Researcher: The target is the enamine deaminase RidA from Alphaproteobacteria.

Target sequence: MTSGIPLKKTEPRAIVPDDMRDLVRDWRMSPALVSGDHVFLTGFNGCPVDGPPPADPVAQMRVAFDTVTDVLAADGLDWSSVVDMTSFHVGLRDHLEDFKAIRAEYVRQPYPAWTAIEVAGFAADGVIVELKIVARLPGRAT

Starting binder sequence: SKEVEKMLRKIEEEGPTMTKKQLDKFARRQYAEALAKLKAQGQYAEARALGEKIREAMQYAQDNPEDSGPQFLAEIKRVFR

Here is the predicted structure of the unmutated complex.
């Protein structure tokens, strides 16, 4: 029981890194949104914020994972907070072993739920991977 | 902690010539590294406390889009000491 203070959730809270304000302005979406105990990230793909996707599939994968890492860190979180992951791919069967190897550098136990799926493509040319992430805010320490 | 001190020192050494946008991205990289190191060392309470300060600093940056790099750097220093 709380100390007389009601158990109310705060309103949803956007996480908007300074170099991602265009997502809000131009796309009307949040880079991440905190709602209750969870953080919902928008899809982050192999495009760096400031440039085209690398041609090398492994380099693109790292861009996507590093961008998620940066957005998590903007709320003081890391990959141990990630609870669900969907990865979208062009060329999944060709790239899966490389993707698993890169992903293993980031995910931590207990591992997130994971779905990997082949798609026809993405909005930007040359993109071959996108990550959709849900994280959970850490609970209270004992 | 030593990891937070190392993090802050690197931001203070490299940040003064950065724009706010550059500093924001650079700082996020330093935050991620410090969090990872604390957790690898088993310092979970310290990582939690660092995360709360990171949230405070990043909320300030989000709320003050017109600040210069030096203005944001001053706030980082205030939050983390």
């Amino acid at each position: 029981m709380t100390s007389g203070i009601p158990l109310k959730k705060t309103e949803p809270r956007a996480i908007v890194p300074d170099d991602m304000r265009d997502l809000v302005r131009d796309w009307r979406m949040s880079p991440a949104l905190v709602s209750g105990d969870h953080v919902f990230l928008t899809g982050f793909n192999g495009c760096p914020v400031d440039g085209p996707p690398p041609a090398d599939p492994v380099a693109q994968m790292r861009v996507a994972f590093d961008t998620v890492t940066d957005v998590l860190a903007a709320d003081g979180l890391d990959w141990s907070s990630v609870v669900d992951m969907t990865s979208f791919h062009v060329g999944l069967r060709d790239h899966l072993e490389d993707f698993k190897a890169i992903r293993a550098e980031y995910v931590r136990q207990p591992y997130p739920a994971w779905t990997a799926i082949e798609v026809a493509g993405f909005a930007a040319d040359g993109v071959i991977v996108e990550l959709k992430i849900v994280a959970r805010l850490p609970g209270r320490a004992t | 902690s030593k990891e937070v001190e190392k993090m802050l020192r690197k931001i203070e050494e490299e940040g003064p010539t950065m724009t706010k946008k550059q500093l924001d991205k650079f700082a996020r990289r330093q935050y991620a590294e410090a969090l990872a190191k604390l957790k690898a060392q088993g310092q979970y309470a310290e990582a939690r406390a660092l995360g709360e300060k990171i949230r405070e600093a990043m909320q300030y940056a989000q709320d003050n889009p017109e600040d210069s790099g030096p203005q944001f750097l001053a706030e980082i220093k205030r939050v983390f000491r």

Modeller: All the structures and binding effects we discuss are computed, and none is measured.

Researcher: I'm curious whether the first step, Lys25Arg in the binder's second helix, leaves the target bound more firmly than the starting design does.

Modeller: No, it is predicted to bind about as firmly. Lys25 only grazes the target's Asp19 and Asp70, while arginine forms a salt bridge with Asp19 and rests against Val49. However, the binder's Lys20 loses its salt bridge to the target's Asp18, which may offset the gain. The starting sequence remains the working design.

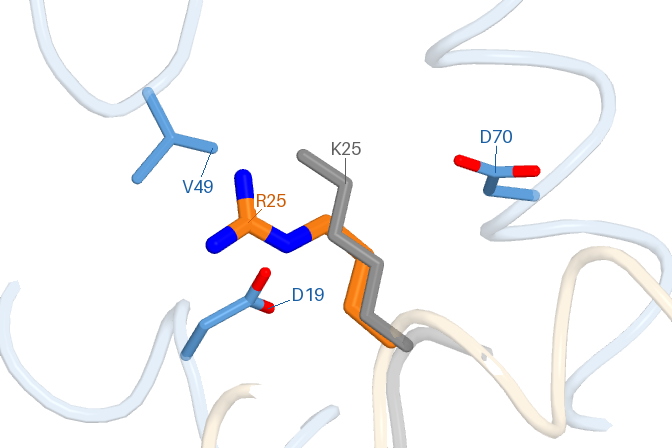
Lys25Arg near the target's Asp19, Val49 and Asp70, with the old side chain in gray, the new one in orange and target residues in blue. These views use one predicted model apiece and draw its polar contacts as dashes; a bond that most other predictions lack is treated as absent in the text.

Researcher: Tell me plainly whether Arg48Phe, in the binder's third helix, is expected to help or harm binding.

Modeller: It helps, by a large predicted margin. Arg48 hydrogen-bonds to the backbone of the target's Gly139. Phenylalanine gives up that bond and lies against Pro138, Arg140 and Ala141, in the loop near the target's C-terminus. A flat, nonpolar ring probably covers this surface better, and it removes a positive charge from the neighbourhood of Arg140. This becomes the working design.

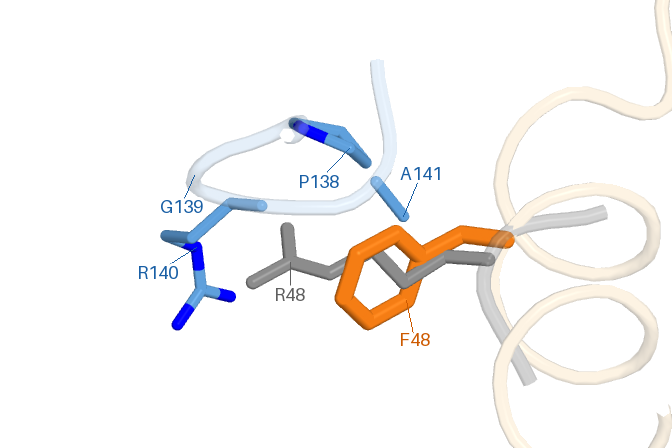
Arg48Phe with the target's Pro138, Gly139, Arg140 and Ala141.

Researcher: Is Tyr31Phe/Ala45Glu/Ala49Glu likely to strengthen binding?

Modeller: Yes, the prediction is plainly better. In the binder's third helix, neither alanine has a steady contact, whereas Glu45 forms a salt bridge with the target's Arg140 and Glu49 brushes it. Position 31, in the second helix, skims the target's Ala73 with either ring. The binder's Phe48 trades contact with Ala141 for Gly139, and its Arg28 loses a salt bridge to Asp70. Charge pairing with Arg140 is a plausible cause, but the replacements arrive together, so none can take the credit alone. All three carry forward.

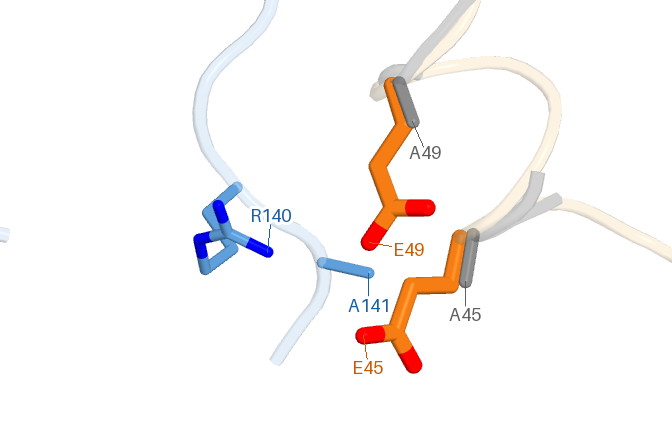
Ala45Glu and Ala49Glu with the target's Arg140 and Ala141.

Researcher: Does Gln62Arg, late in the third helix, hold the target more firmly than the working design in the model?

Modeller: No, predicted binding is far weaker. Gln62 hydrogen-bonds to the backbone of the target's Ala14 and Val16 and nestles against Ile15 and Val16. Arginine still touches Val16 and keeps a backbone hydrogen bond to the target's Arg21, but loses the Ala14 and Val16 bonds and the Ile15 contact. The binder's Pro65 also comes away from Arg21. Glutamine's amide can both donate and accept hydrogen bonds, which probably suits this exposed backbone better than a longer, donor-only side chain. Gln62 stays.

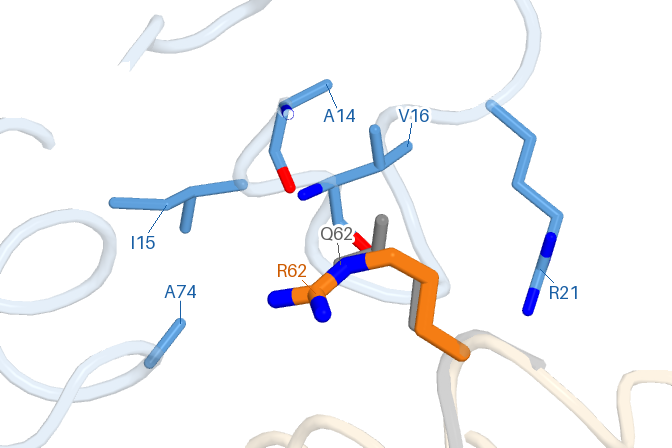
Gln62Arg with the target's Ala14, Ile15, Val16, Arg21 and Ala74.

Researcher: Does Phe48Tyr help or harm predicted binding?

Modeller: Neither, really. Both rings sit against the target's Pro138, Gly139 and Arg140, and the added hydroxyl gains no new contact. The shared ring seems to be what matters. The working design keeps phenylalanine.

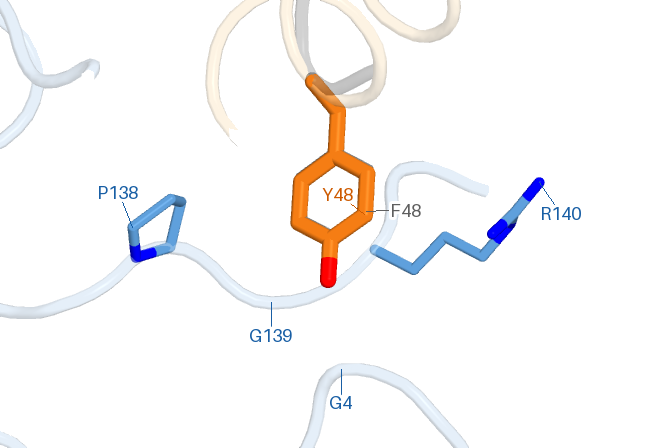
Phe48Tyr with the target's Gly4, Pro138, Gly139 and Arg140.

Researcher: Is Ala32Met/Phe48Thr/Ile54Lys likely to strengthen binding?

Modeller: No, it is predicted to be far worse, and the model cannot place the binder reliably, so there are no new contacts to read. In the working design, Ala32 on the second helix lightly touches the target's Thr69 and Ala73, Phe48 covers the Pro138 loop, and Ile54 on the third helix leans on Gly76. Methionine may crowd its site, threonine removes the ring, and lysine puts a charge into a nonpolar contact. Any of these could be responsible, and none is kept.

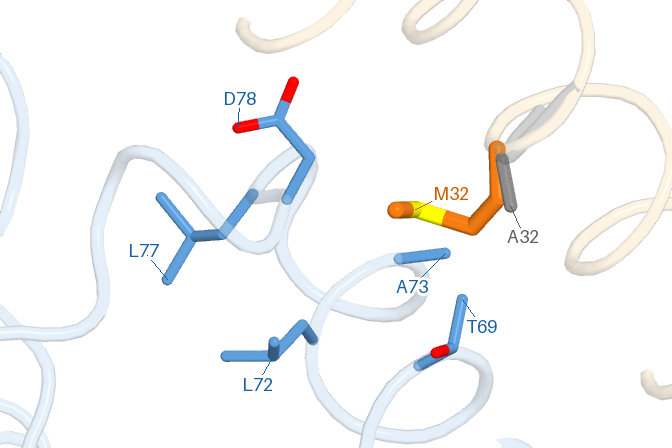
Ala32Met, with the variant laid onto the earlier design's pose, beside the target's Thr69, Leu72, Ala73, Leu77 and Asp78.

Researcher: I'd like to know whether Arg55Ile, midway along the third helix, leaves the target more firmly bound.

Modeller: No, much less firmly, by prediction. Arg55 lies along the target's Asp75, forming a salt bridge with its side chain and a hydrogen bond to its backbone. Isoleucine still touches Asp75 but can make neither polar interaction, and the binder's Arg29 also loses a salt bridge to Asp70. Removing the positive charge near the target's Arg13 apparently does not make up for this. Arg55 stays.

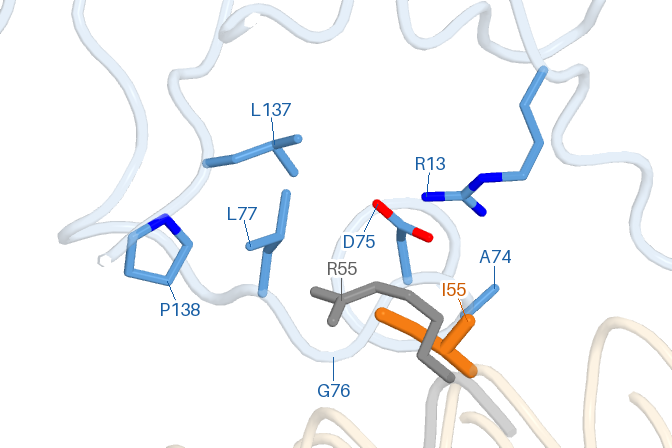
Arg55Ile with the target's Arg13, Ala74, Asp75, Gly76, Leu77, Leu137 and Pro138.

Researcher: Plainly, is Ala32Leu/Phe48Tyr/Arg55Asn predicted to help or harm?

Modeller: It harms predicted binding greatly, and no trustworthy arrangement of the complex emerges. Tyrosine at 48 is tolerated on its own, so suspicion falls on the other two. Asparagine is short and neutral and cannot reproduce Arg55's salt bridge with the target's Asp75, while leucine may be too bulky beside its Thr69 and Ala73. This step cannot separate those possibilities, and the working design is unchanged.

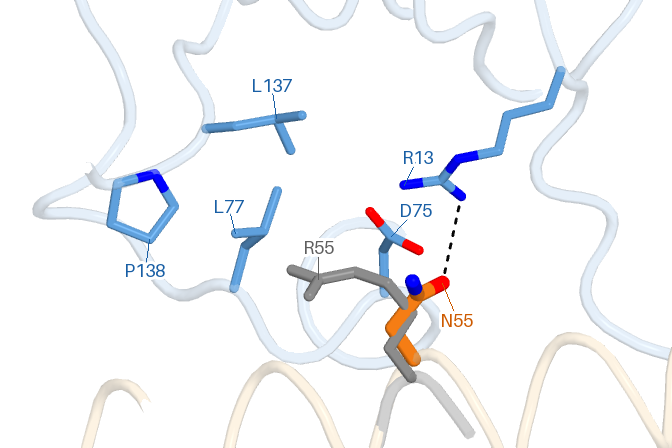
Arg55Asn with the target's Arg13, Asp75, Leu77, Leu137 and Pro138.

Researcher: Is Tyr44Asp, near the start of the third helix, likely to strengthen binding?

Modeller: Yes, it gives a clear predicted gain. Tyr44 has no steady contact with the target, and aspartate only just reaches Ala141, so the contacts don't explain the result. Extra negative charge in the region of the target's Arg140 could help, and aspartate often stabilizes the beginning of a helix, but both are conjecture. Asp44 joins the working design.

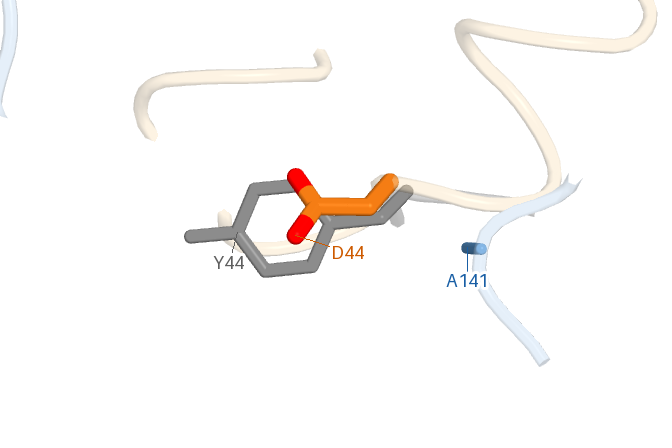
Tyr44Asp with the target's Ala141.

Researcher: With Asp44 in place, I'm curious whether Phe48Tyr gives a firmer hold than the working design.

Modeller: No, the computed hold is about the same. Tyrosine again meets the target's Pro138, Gly139 and Arg140, just as phenylalanine does, which supports the idea that either ring suits this loop. Phe48 remains.

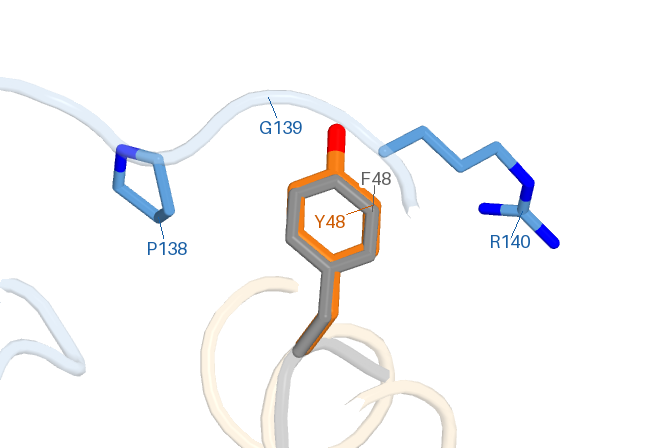
Phe48Tyr with the target's Pro138, Gly139 and Arg140.

Researcher: Tell me whether Asp24Ser/Gly51Ala/Gln59Arg helps or harms binding in the model.

Modeller: It plainly harms predicted binding. In the second helix, Ser24 keeps aspartate's hydrogen bond to the backbone of the target's Asp18 but loses the close fit against that residue. In the third, Ala51 presses on the target's Gly76, which glycine only skims, and Arg59 brings a like charge to the target's Arg13, which glutamine hardly meets. The binder's Phe48 also loses contact with Pro138. New contacts from its Lys21 to Asp18 and Arg28 to Asp70 apparently don't compensate. The blame can't be assigned to one replacement, and all three are dropped.

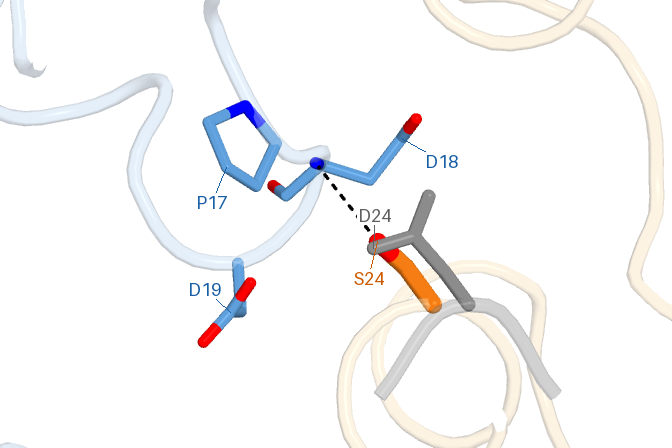
Asp24Ser with the target's Pro17, Asp18 and Asp19.

Researcher: Is Glu46Ala, in the third helix, likely to strengthen binding?

Modeller: No, it is probably neutral. Neither side chain has a lasting contact with the target, so unlike its neighbour Glu45, Glu46 has no salt bridge across the interface to lose. The working design stays as it is.

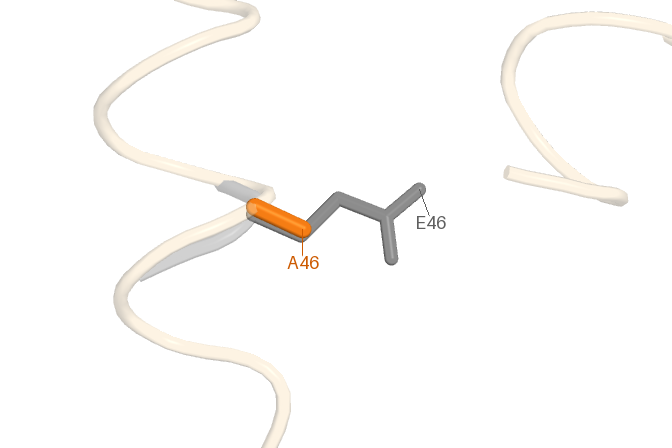
Glu46Ala, with no target residue close enough to be drawn.

Researcher: I'd appreciate your view on whether Gln62Lys leaves the target more firmly bound than the working design does.

Modeller: No, predicted binding is plainly weaker. Lysine keeps the hydrogen bond to the target's Ala14 backbone and the backbone bond to Arg21, and it lies against Ala14 and Val16. Like arginine, though, it loses the Val16 hydrogen bond and the Ile15 contact. Retaining the Ala14 bond may be why it costs less than arginine does. Glutamine is kept.

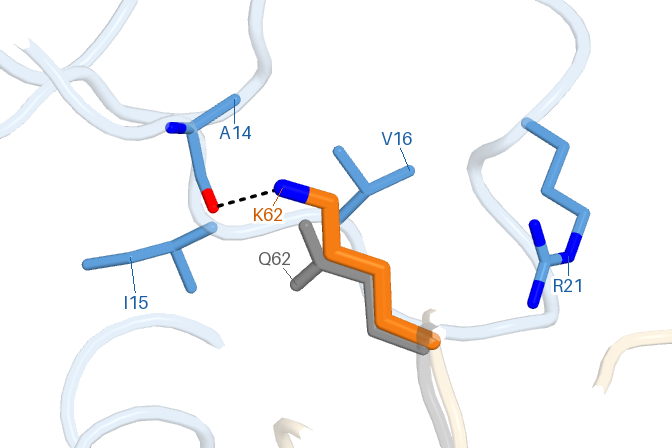
Gln62Lys with the target's Ala14, Ile15, Val16 and Arg21.

Researcher: Does Ala36Glu, in the second helix, help or harm?

Modeller: Neither, according to the prediction. Alanine scarcely reaches the target's Arg108, and glutamate forms a salt bridge with it. A charge pair at the edge of an interface competes with water and restricts two flexible side chains, which may be why it brings no net benefit. Ala36 stays.

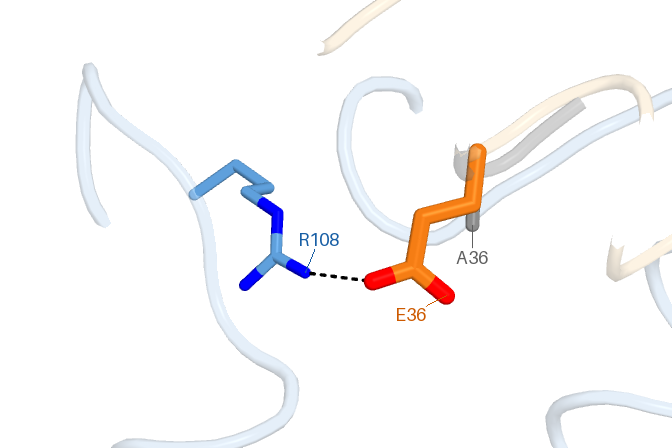
Ala36Glu with the target's Arg108.

Researcher: Is Gly51Arg likely to strengthen binding?

Modeller: No, the model has it far weaker. Glycine just brushes the target's Asp75 and Gly76. Arginine makes a salt bridge with Asp75, hydrogen-bonds to its backbone and touches Gly76, Leu77 and Pro138, while placing a like charge near Arg13. Meanwhile the binder's Arg55 loses its own bond to the Asp75 backbone, and Phe48 loses Pro138. The new side chain seems to displace its neighbours from their partners. The variant containing Ala51 also loses that Pro138 contact, which fits a need for space here. Gly51 is retained.

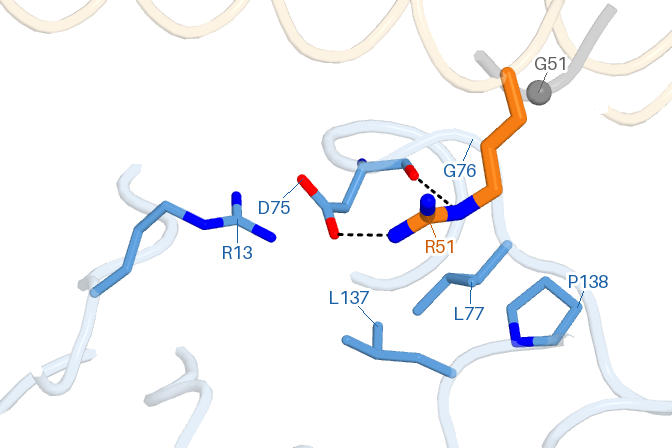
Gly51Arg with the target's Arg13, Asp75, Gly76, Leu77, Leu137 and Pro138.

Researcher: Would Asp44Glu leave the target bound more firmly than the working design does?

Modeller: No, about equally firmly in the prediction. Both acids make only glancing contact with the target's Ala141, so side-chain length appears to matter little, and their shared charge may matter more. Asp44 stays.

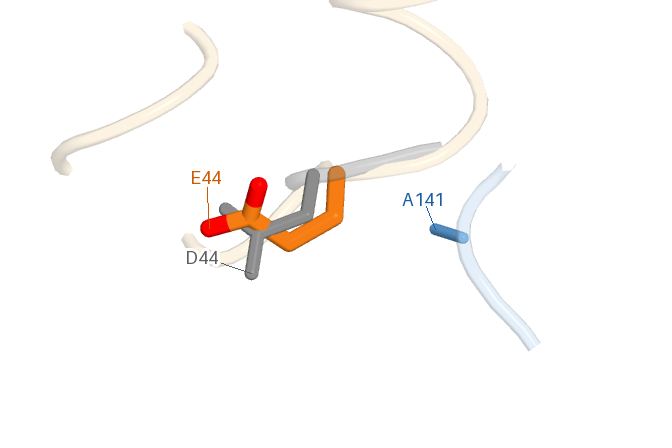
Asp44Glu with the target's Ala141.

Researcher: Which design comes out best overall?

Modeller: The one carrying Tyr31Phe/Tyr44Asp/Ala45Glu/Arg48Phe/Ala49Glu. It is predicted to bind far better than the start, and its interface is modelled with confidence.

Its sequence is: SKEVEKMLRKIEEEGPTMTKKQLDKFARRQFAEALAKLKAQGQDEEAFELGEKIREAMQYAQDNPEDSGPQFLAEIKRVFR

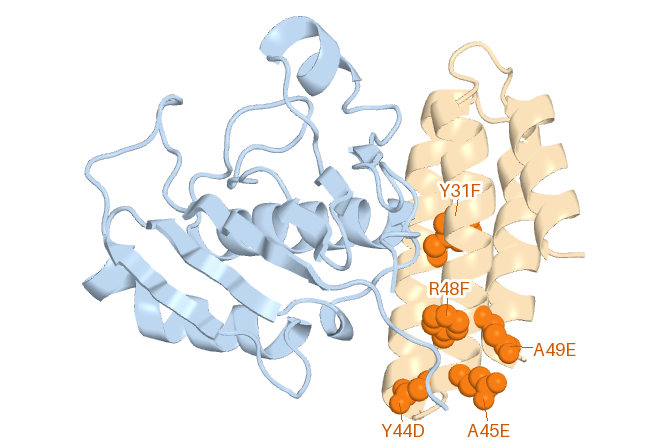
The whole final complex, with the target in pale blue, the binder in pale orange and the side chains that differ from the start as orange spheres.

Researcher: So what does this target want from a binder?

Modeller: The predictions favor an aromatic ring at binder position 48, phenylalanine or tyrosine, over the target's Pro138 to Arg140 loop. They favor acids nearby: either one at 44, and glutamates at 45 and 49, which both pair with Arg140 in the final model, though their separate contributions are unknown. Further along that helix, they favor arginine at 55 for the target's Asp75, glutamine at 62 for the backbone of Ala14 and Val16, and glycine at 51 to leave room.

The rest of the modelled interface is less well tested. The binder's Lys20, Lys25 and Arg28 pair with the target's Asp18 and Asp19, its Asp24 bonds to the Asp18 backbone, and its Lys39 meets Asp78 and Ser80. Its Leu35, Ile54 and Met58 supply nonpolar cover for Gly76 and Ala74, while Ala61 and Pro65 meet Arg21.

The predictions argue against a long basic side chain at 51 or 62 and against giving up Arg55. Bulk at 32 is suspect, although it appears only alongside other replacements. An added salt bridge does not guarantee a predicted gain, least of all when it costs a neighbour its existing contacts.